The starting design is a 73-residue minibinder that has no reliably predicted way of sitting on its target, a sugar kinase from the Pseudomonas syringae group.

Target sequence: MNNSPAVKDFQDVLKAAAVQFLQRHHAEHLTYDYHLRERATLFLTSGFNVVDHIASRIVDLAVSDITAICDRQRIDTAGSTSTHAVIVDPETGTAWAIPVSLIFERIVGSIDCTRYRVTNT

Starting binder sequence: SNFSREEIEEIIRIKILLIDQLLRAAGRPAGIAPSISIEEVDADPNLSDEDRRILRSLIRRLRELERELRRMQ

Predicted starting complex, target first:
Amino acid sequence: MNNSPAVKDFQDVLKAAAVQFLQRHHAEHLTYDYHLRERATLFLTSGFNVVDHIASRIVDLAVSDITAICDRQRIDTAGSTSTHAVIVDPETGTAWAIPVSLIFERIVGSIDCTRYRVTNT
Amino acid sequence: SNFSREEIEEIIRIKILLIDQLLRAAGRPAGIAPSISIEEVDADPNLSDEDRRILRSLIRRLRELERELRRMQ
Repeated sequence: MNNSPAVKDFQDVLKAAAVQFLQRHHAEHLTYDYHLRERATLFLTSGFNVVDHIASRIVDLAVSDITAICDRQRIDTAGSTSTHAVIVDPETGTAWAIPVSLIFERIVGSIDCTRYRVTNT
Repeated sequence: SNFSREEIEEIIRIKILLIDQLLRAAGRPAGIAPSISIEEVDADPNLSDEDRRILRSLIRRLRELERELRRMQ
């Protein structure tokens, strides 16, 4: 039975491992692109003797979980000002008011700034 | 190897977690997964033949990874 409790538990653990792999390596890529997904699939097949189509499906589920987490984290546009961004984590209910100057100093001014999209505006 | 030291450590942790889940389902106490031998698995009457096969494979591969990690020192 592919849906037994033991099989489901293994797939859930492997999905968590795929999430960690993707998050650890995404900084080496611009997005969770085809190449990063292929690396994660190889991590599962080579590390855990998982057949390719199962590993690929687990990676797809892991990307979906990461995307759902990222899409839930919000800027509170009503609470934000031109100098402070209010960031909300709806999982915890926590909100932070972050000075835009700090974002500029720590994010835009960092050596990793090439990972961020420059807009025309 | 094809994996970094950090990746090998992560694979080891995950294999220990999988071994622990199978052993706990068979009524074994927590904490024995890092040290359990194939001989102990083969001797356990509460494991199904399928669980024994899975556990043997996990333990064998885990020990190979541990040896690889030591060689990277």

All structures and outcomes here come from computation, and none is measured by experiment. Each round mutates the parent sequence, meaning the best design so far, and is judged against it. Residues belong to the binder unless marked as the target's.

Round 1. Is there any predicted binding benefit from Gln21Ile with Leu65Phe?

Result: Yes, a predicted benefit. The binder now takes a defined position, with Ile21 in helix 1 against target Ala6 and Asp9, and Phe65 in helix 3 against target Gly47. These nonpolar side chains may anchor both helices, though their contributions cannot be separated. Both mutations are carried forward.

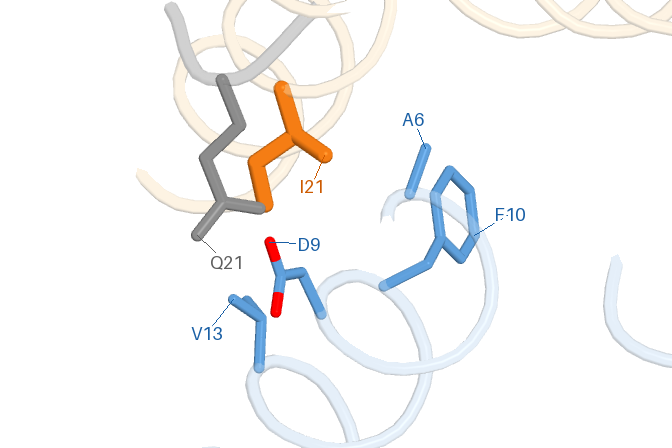
Gln21Ile near target Ala6, Asp9, Phe10 and Val13, with the old side chain gray, the new one orange and target residues blue. The close-ups each come from a single predicted structure, whose polar contacts are dashed; the text counts only contacts that most of the models share.

Round 2. If Lys15Asn is adopted, do the predictions make it worth keeping?

Result: Yes, predicted binding improves greatly. Like the lysine, Asn15 in helix 1 hydrogen-bonds to the backbone of target Gly47 and rests on target Phe48, so its own contacts do not explain the gain. Elsewhere, Glu7 gains packing and a salt bridge with target Arg24. The shorter, neutral amide may let the helix seat better. Asn15 joins the parent sequence.

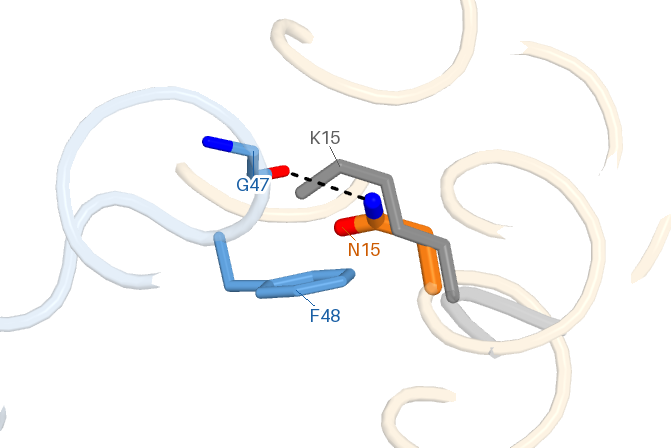
Lys15Asn beside target Gly47 and Phe48.

Round 3. Is the variant with Glu7Ser, Ile11Met and Leu18Asp expected to outperform the parent sequence in binding?

Result: No, it is expected to underperform badly, and it cannot be placed reliably. In the parent's helix 1, Glu7 pairs with target Arg24 and hydrogen-bonds to target His25, Ile11 meets target Phe43, Gly47 and Phe48, and Leu18 meets target Phe10, Val13 and Phe48. Removing a salt bridge and putting a charge against a hydrophobic patch are both plausible costs. The parent sequence stays.

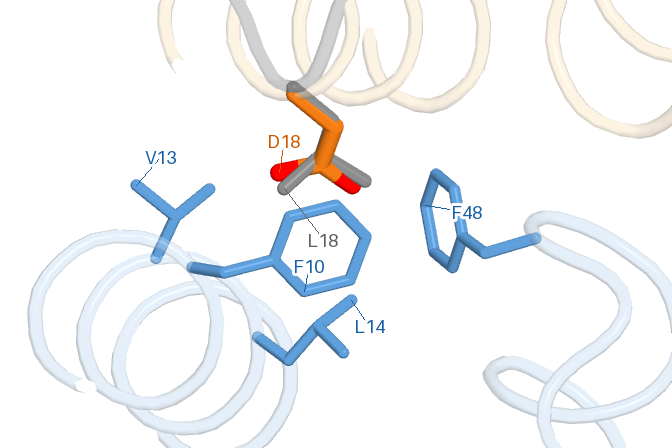
Leu18Asp, overlaid on the parent's pose, with target Phe10, Val13, Leu14 and Phe48.

Round 4. What do Leu17Arg, Ile21Gln and Arg61Gln together do to modelled affinity?

Result: They lower it sharply in the model. Arg17 in helix 1 keeps leucine's contact with target Val13. Gln21 leaves target Ala6 and Asp9 and only grazes target Phe10 and Val13. In helix 3, position 61 trades a hydrogen bond to the backbone of target Ser46 for contact with target Phe48. The losses at 21 and 61 seem the likelier causes. None of the three is kept.

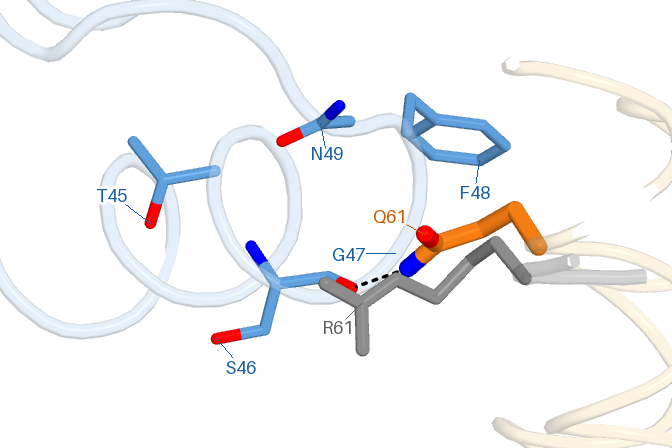
Arg61Gln with target residues Thr45 through Asn49.

Round 5. With Glu7Arg and Ser57Asp, is the binder predicted to bind more tightly than the parent sequence?

Result: No, predicted binding is much weaker. Asp57 in helix 3 preserves serine's hydrogen bond to target Asn49, but Arg7 puts a positive charge beside target Arg24, where there was a salt bridge. Ile14 also loses target Ala17, and Ile54 loses target Phe10. Charge repulsion is the most natural reading, and the pair is dropped.

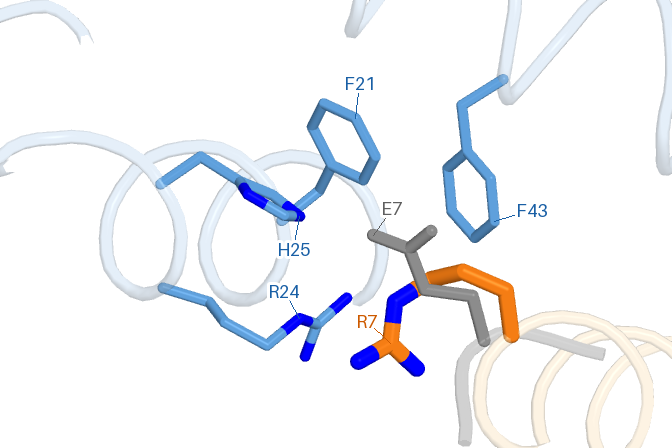
Glu7Arg among target Phe21, Arg24, His25 and Phe43.

Round 6. Should Asn15Ser with Ile21Trp be considered a predicted gain-of-binding variant?

Result: No, it shows a large predicted loss. Ser15 lacks the hydrogen bond to target Gly47 and only brushes that residue and target Phe48. Trp21 keeps isoleucine's partners and adds target Phe10, yet Glu7 parts from target Arg24 and Leu17 from target Val13. A serine too short or a tryptophan too bulky could shift helix 1. Neither is retained.

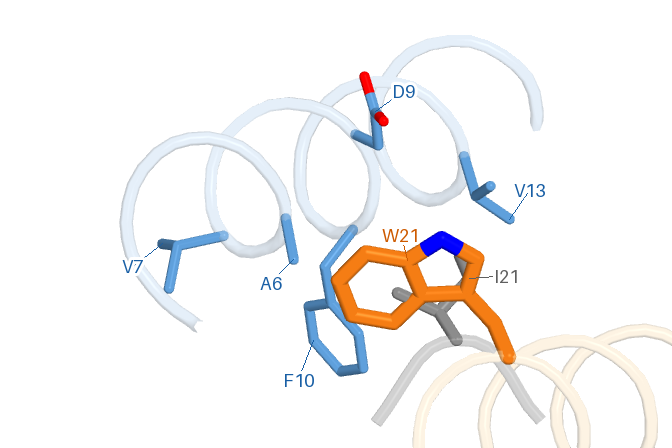
Ile21Trp with target Ala6, Val7, Asp9, Phe10 and Val13.

Round 7. Does any computed binding benefit come from Glu7Arg, Leu17Phe and Phe65His?

Result: None. The set is a serious predicted liability, leaving no dependable binding geometry. It replaces the acid paired with target Arg24, the leucine on target Val13 and the phenyl ring on target Ser46 and Gly47. Repulsion at position 7 may again contribute. The parent sequence is unchanged.

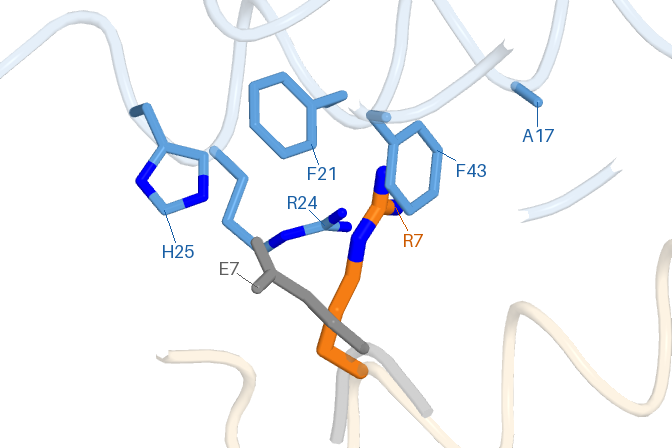
Glu7Arg, overlaid on the parent's pose, with target Ala17, Phe21, Arg24, His25 and Phe43.

Round 8. Would Leu17Arg, Leu22Phe and Phe65Tyr be worth keeping for predicted binding?

Result: Yes, predicted binding improves. Tyr65 still lies on target Ser46 and Gly47 and adds a hydrogen bond to the backbone of target Ser46. In helix 1, Phe22 keeps leucine's contact with target Phe10 and also reaches target Ala6, while Arg17 stays on target Val13. Ser57 and Leu58 gain packing against target Asn49, whereas Ile14 loses target Ala17, and Ile54 and Leu58 lose target Phe10.

The added hydroxyl and broader ring probably outweigh those losses. Arg17 is tolerated here, which points to the other mutations in round 4. All three are carried forward.

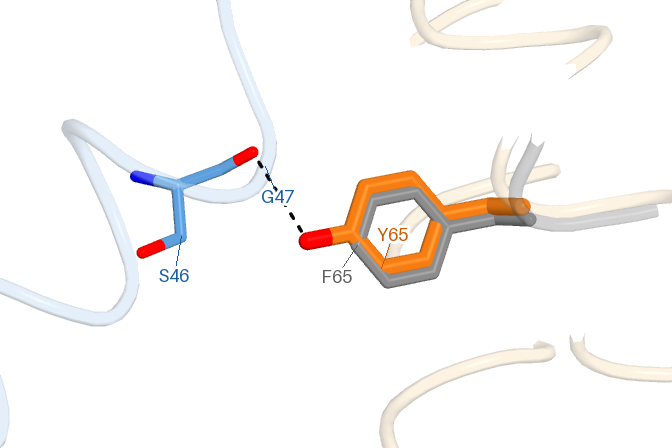
Phe65Tyr beside target Ser46 and Gly47.

Round 9. Is it fair to say that Glu7Asp, Ile14Val and Leu18Ala together outperform the parent sequence in modelled binding?

Result: Yes, the modelled variant outperforms it. Asp7 keeps the salt bridge to target Arg24, the hydrogen bond to target His25 and the contact with target Phe21, and now nestles against target His25 and Phe43. Val14 still meets target Phe48. Ala18 retains target Phe10 but gives up target Val13 and Phe48.

Glu10 gains target Ala17 and Phe43, and Phe22 gains target Val7, although Ser57 and Leu58 lose their packing against target Asn49. Three shorter side chains may let helix 1 approach more closely. All enter the parent sequence.

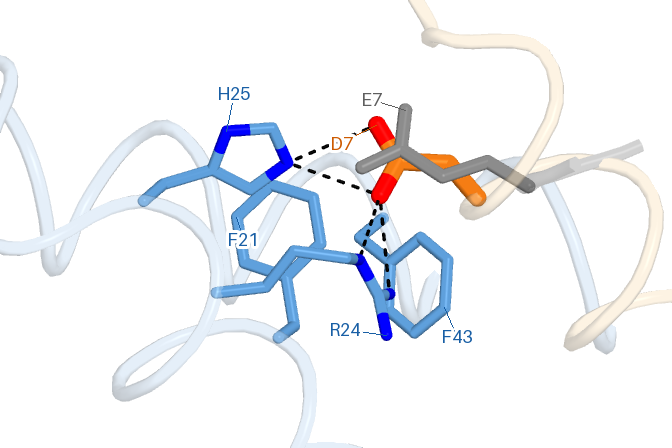
Glu7Asp among target Phe21, Arg24, His25 and Phe43.

Round 10. What happens to predicted affinity with Glu10Trp, Ile11Asn and Phe22Leu?

Result: Predicted affinity falls steeply, and the binder's placement becomes uncertain. Trp10 cannot replace glutamate's salt bridge to target Arg24. Asn11 is polar where isoleucine meets target Phe43 and Phe48, and Leu22 lacks the ring that covers target Ala6, Val7 and Phe10. Any of these could contribute, and none is kept.

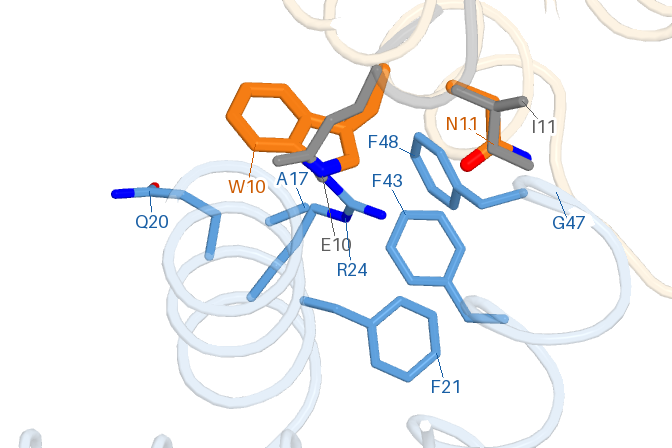
Glu10Trp and Ile11Asn with target residues including Ala17, Arg24, Phe43 and Phe48.

Round 11. Is a binder carrying Pro34Gly and Asn46Ser expected to bind more tightly than the parent sequence?

Result: No, expected binding is essentially unchanged. Both positions lie in loops and make no consistent contact with the target before or after mutation, which probably explains the indifference. The parent sequence stays.

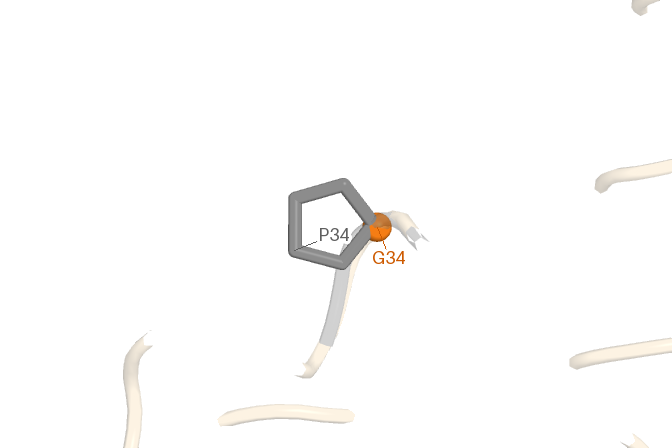
Pro34Gly, with no target residue near enough to draw.

Round 12. Does Ile11Phe count as a gain-of-binding mutation in the model?

Result: No, modelled binding drops greatly. Phe11 touches target Phe43, Gly47 and Phe48, just as isoleucine does. The losses appear in helix 3, where Ser57 and Arg61 no longer hydrogen-bond to target Asn49 and Leu58 leaves target Phe10. The larger ring may act as a wedge that lifts the neighboring helix. Ile11 remains.

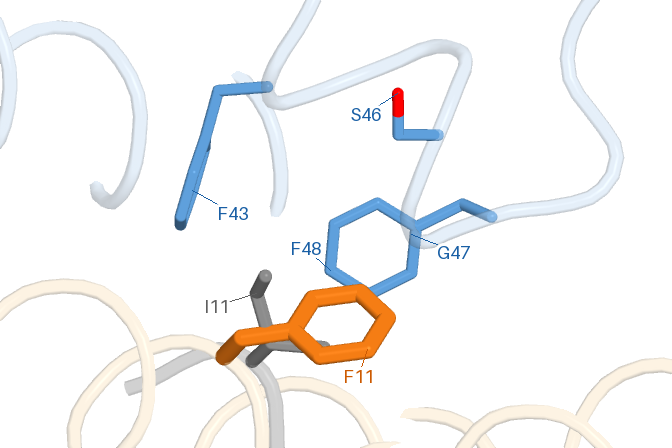
Ile11Phe with target Phe43, Ser46, Gly47 and Phe48.

Round 13. Is any binding benefit predicted from Asp7Glu, Arg61Gln and Tyr65Leu?

Result: None, as the set is a predicted liability. Of aspartate's contacts, Glu7 keeps only the hydrogen bond to target His25, and Glu10 loses target Ala17 and Phe43. Gln61 hydrogen-bonds to the backbone of target Ser46 and Gly47 but loses target Asn49. Leu65 lacks tyrosine's hydrogen bond and scarcely reaches target Gly47. The cost is plausibly shared between both helices, and the set is discarded.

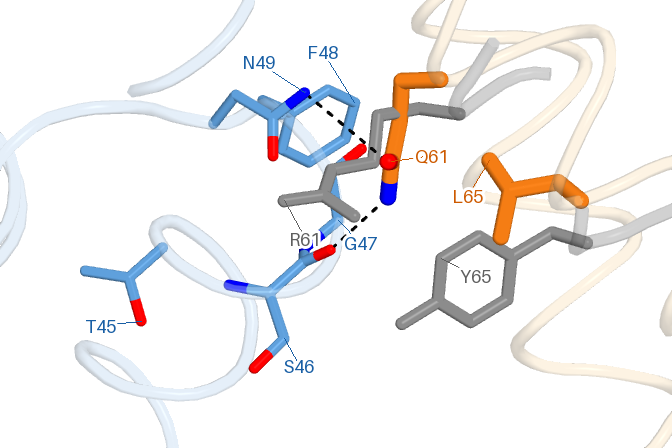
Arg61Gln and Tyr65Leu with target residues Thr45 through Asn49.

Round 14. If Asp7Pro is adopted, is it worth keeping for computed binding?

Result: No, computed binding declines severely. Pro7 makes no lasting contact, forfeiting the links to target Phe21, Arg24, His25 and Phe43. Phe3, in the preceding loop, loses target Phe43 and Ser46, and Glu10 loses target Ala17. Proline removes the charge, and its rigid backbone may also redirect the start of helix 1. Asp7 remains.

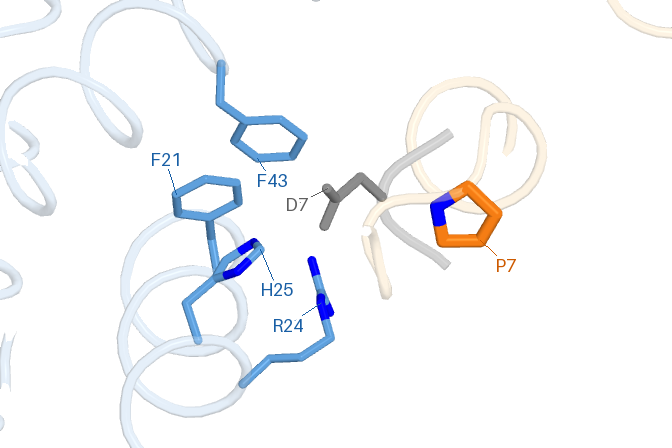
Asp7Pro near target Phe21, Arg24, His25 and Phe43.

Round 15. Does the variant with Ser4Gln, Asp7Gln and Arg61Gln outperform the parent sequence in predicted binding?

Result: No, it is predicted to fall far short. Loop position 4 loses its faint contact with target His25. Neutral Gln7 retains only target Phe43. Gln61 shifts its backbone hydrogen bonding from target Ser46 to target Phe48 and Asn49. Phe3 moves from target Phe43 and Ser46 to target His25, and Glu10 loses target Ala17. The missing acid at 7 is a likely cause, though it is not isolated here. The parent sequence stands.

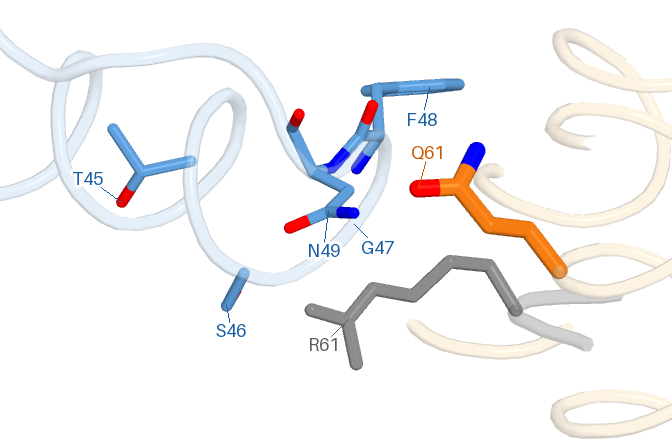
Arg61Gln beside target Thr45, Ser46, Gly47, Phe48 and Asn49.

Round 16. What do Arg17Leu, Ile21Met and Phe22Tyr do to expected affinity?

Result: They lower expected affinity greatly. Leu17 still meets target Val13. Met21 keeps target Asp9 but exchanges target Ala6 for target Phe10 and Val13. Tyr22 holds target Ala6 while losing target Val7 and Phe10. Leu58 also loses target Phe10, and Arg61 gains target Phe48. A flexible methionine and a polar hydroxyl may fit this largely nonpolar patch poorly. The mutations are set aside.

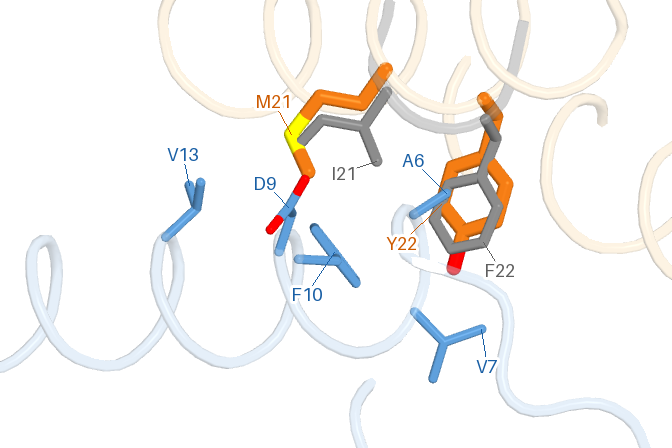
Ile21Met and Phe22Tyr with target Ala6, Val7, Asp9, Phe10 and Val13.

The best design overall comes from round 9. It has a confidently modelled interface and is predicted to bind far better than the start, from which it differs by Glu7Asp, Ile14Val, Lys15Asn, Leu17Arg, Leu18Ala, Gln21Ile, Leu22Phe and Leu65Tyr.

Final binder sequence: SNFSREDIEEIIRVNIRAIDIFLRAAGRPAGIAPSISIEEVDADPNLSDEDRRILRSLIRRLREYERELRRMQ

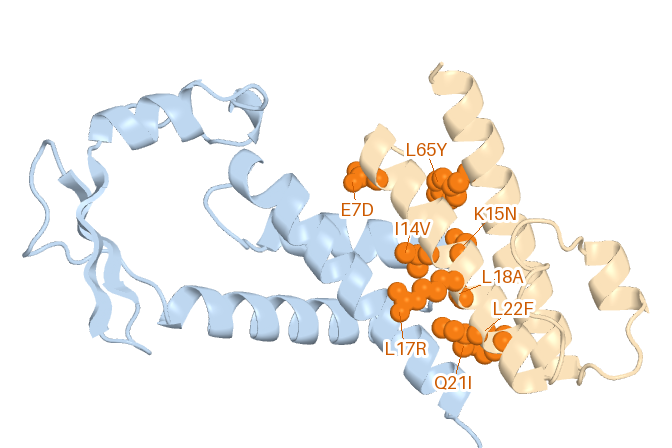
The final complex, with the target pale blue, the binder pale orange and side chains that differ from the start as orange spheres.

Against this target, the predictions favor acids at binder positions 7 and 10 to pair with target Arg24, with aspartate at 7 also engaging target His25. Along helix 1 they favor compact nonpolar side chains, with Ile11 and Val14 on target Phe48 and Ala18 on target Phe10, followed by Ile21 and Phe22 over the patch around target Ala6. The target stretch from Ser46 to Asn49 suits hydrogen-bonding partners, supplied by Asn15, Ser57, Arg61 and Tyr65. Only the preferences for Asn15 over lysine, Ile11 over phenylalanine and Asp7 over proline rest on single mutations, and the rest are inferred from combinations and contacts.

The predictions disfavor a neutral or positive residue at 7 and a bulky ring at 11. Less certainly, they disfavor a polar group at 11, a charge at 18, replacing Ile21 or Phe22, and shortening Arg61 to glutamine.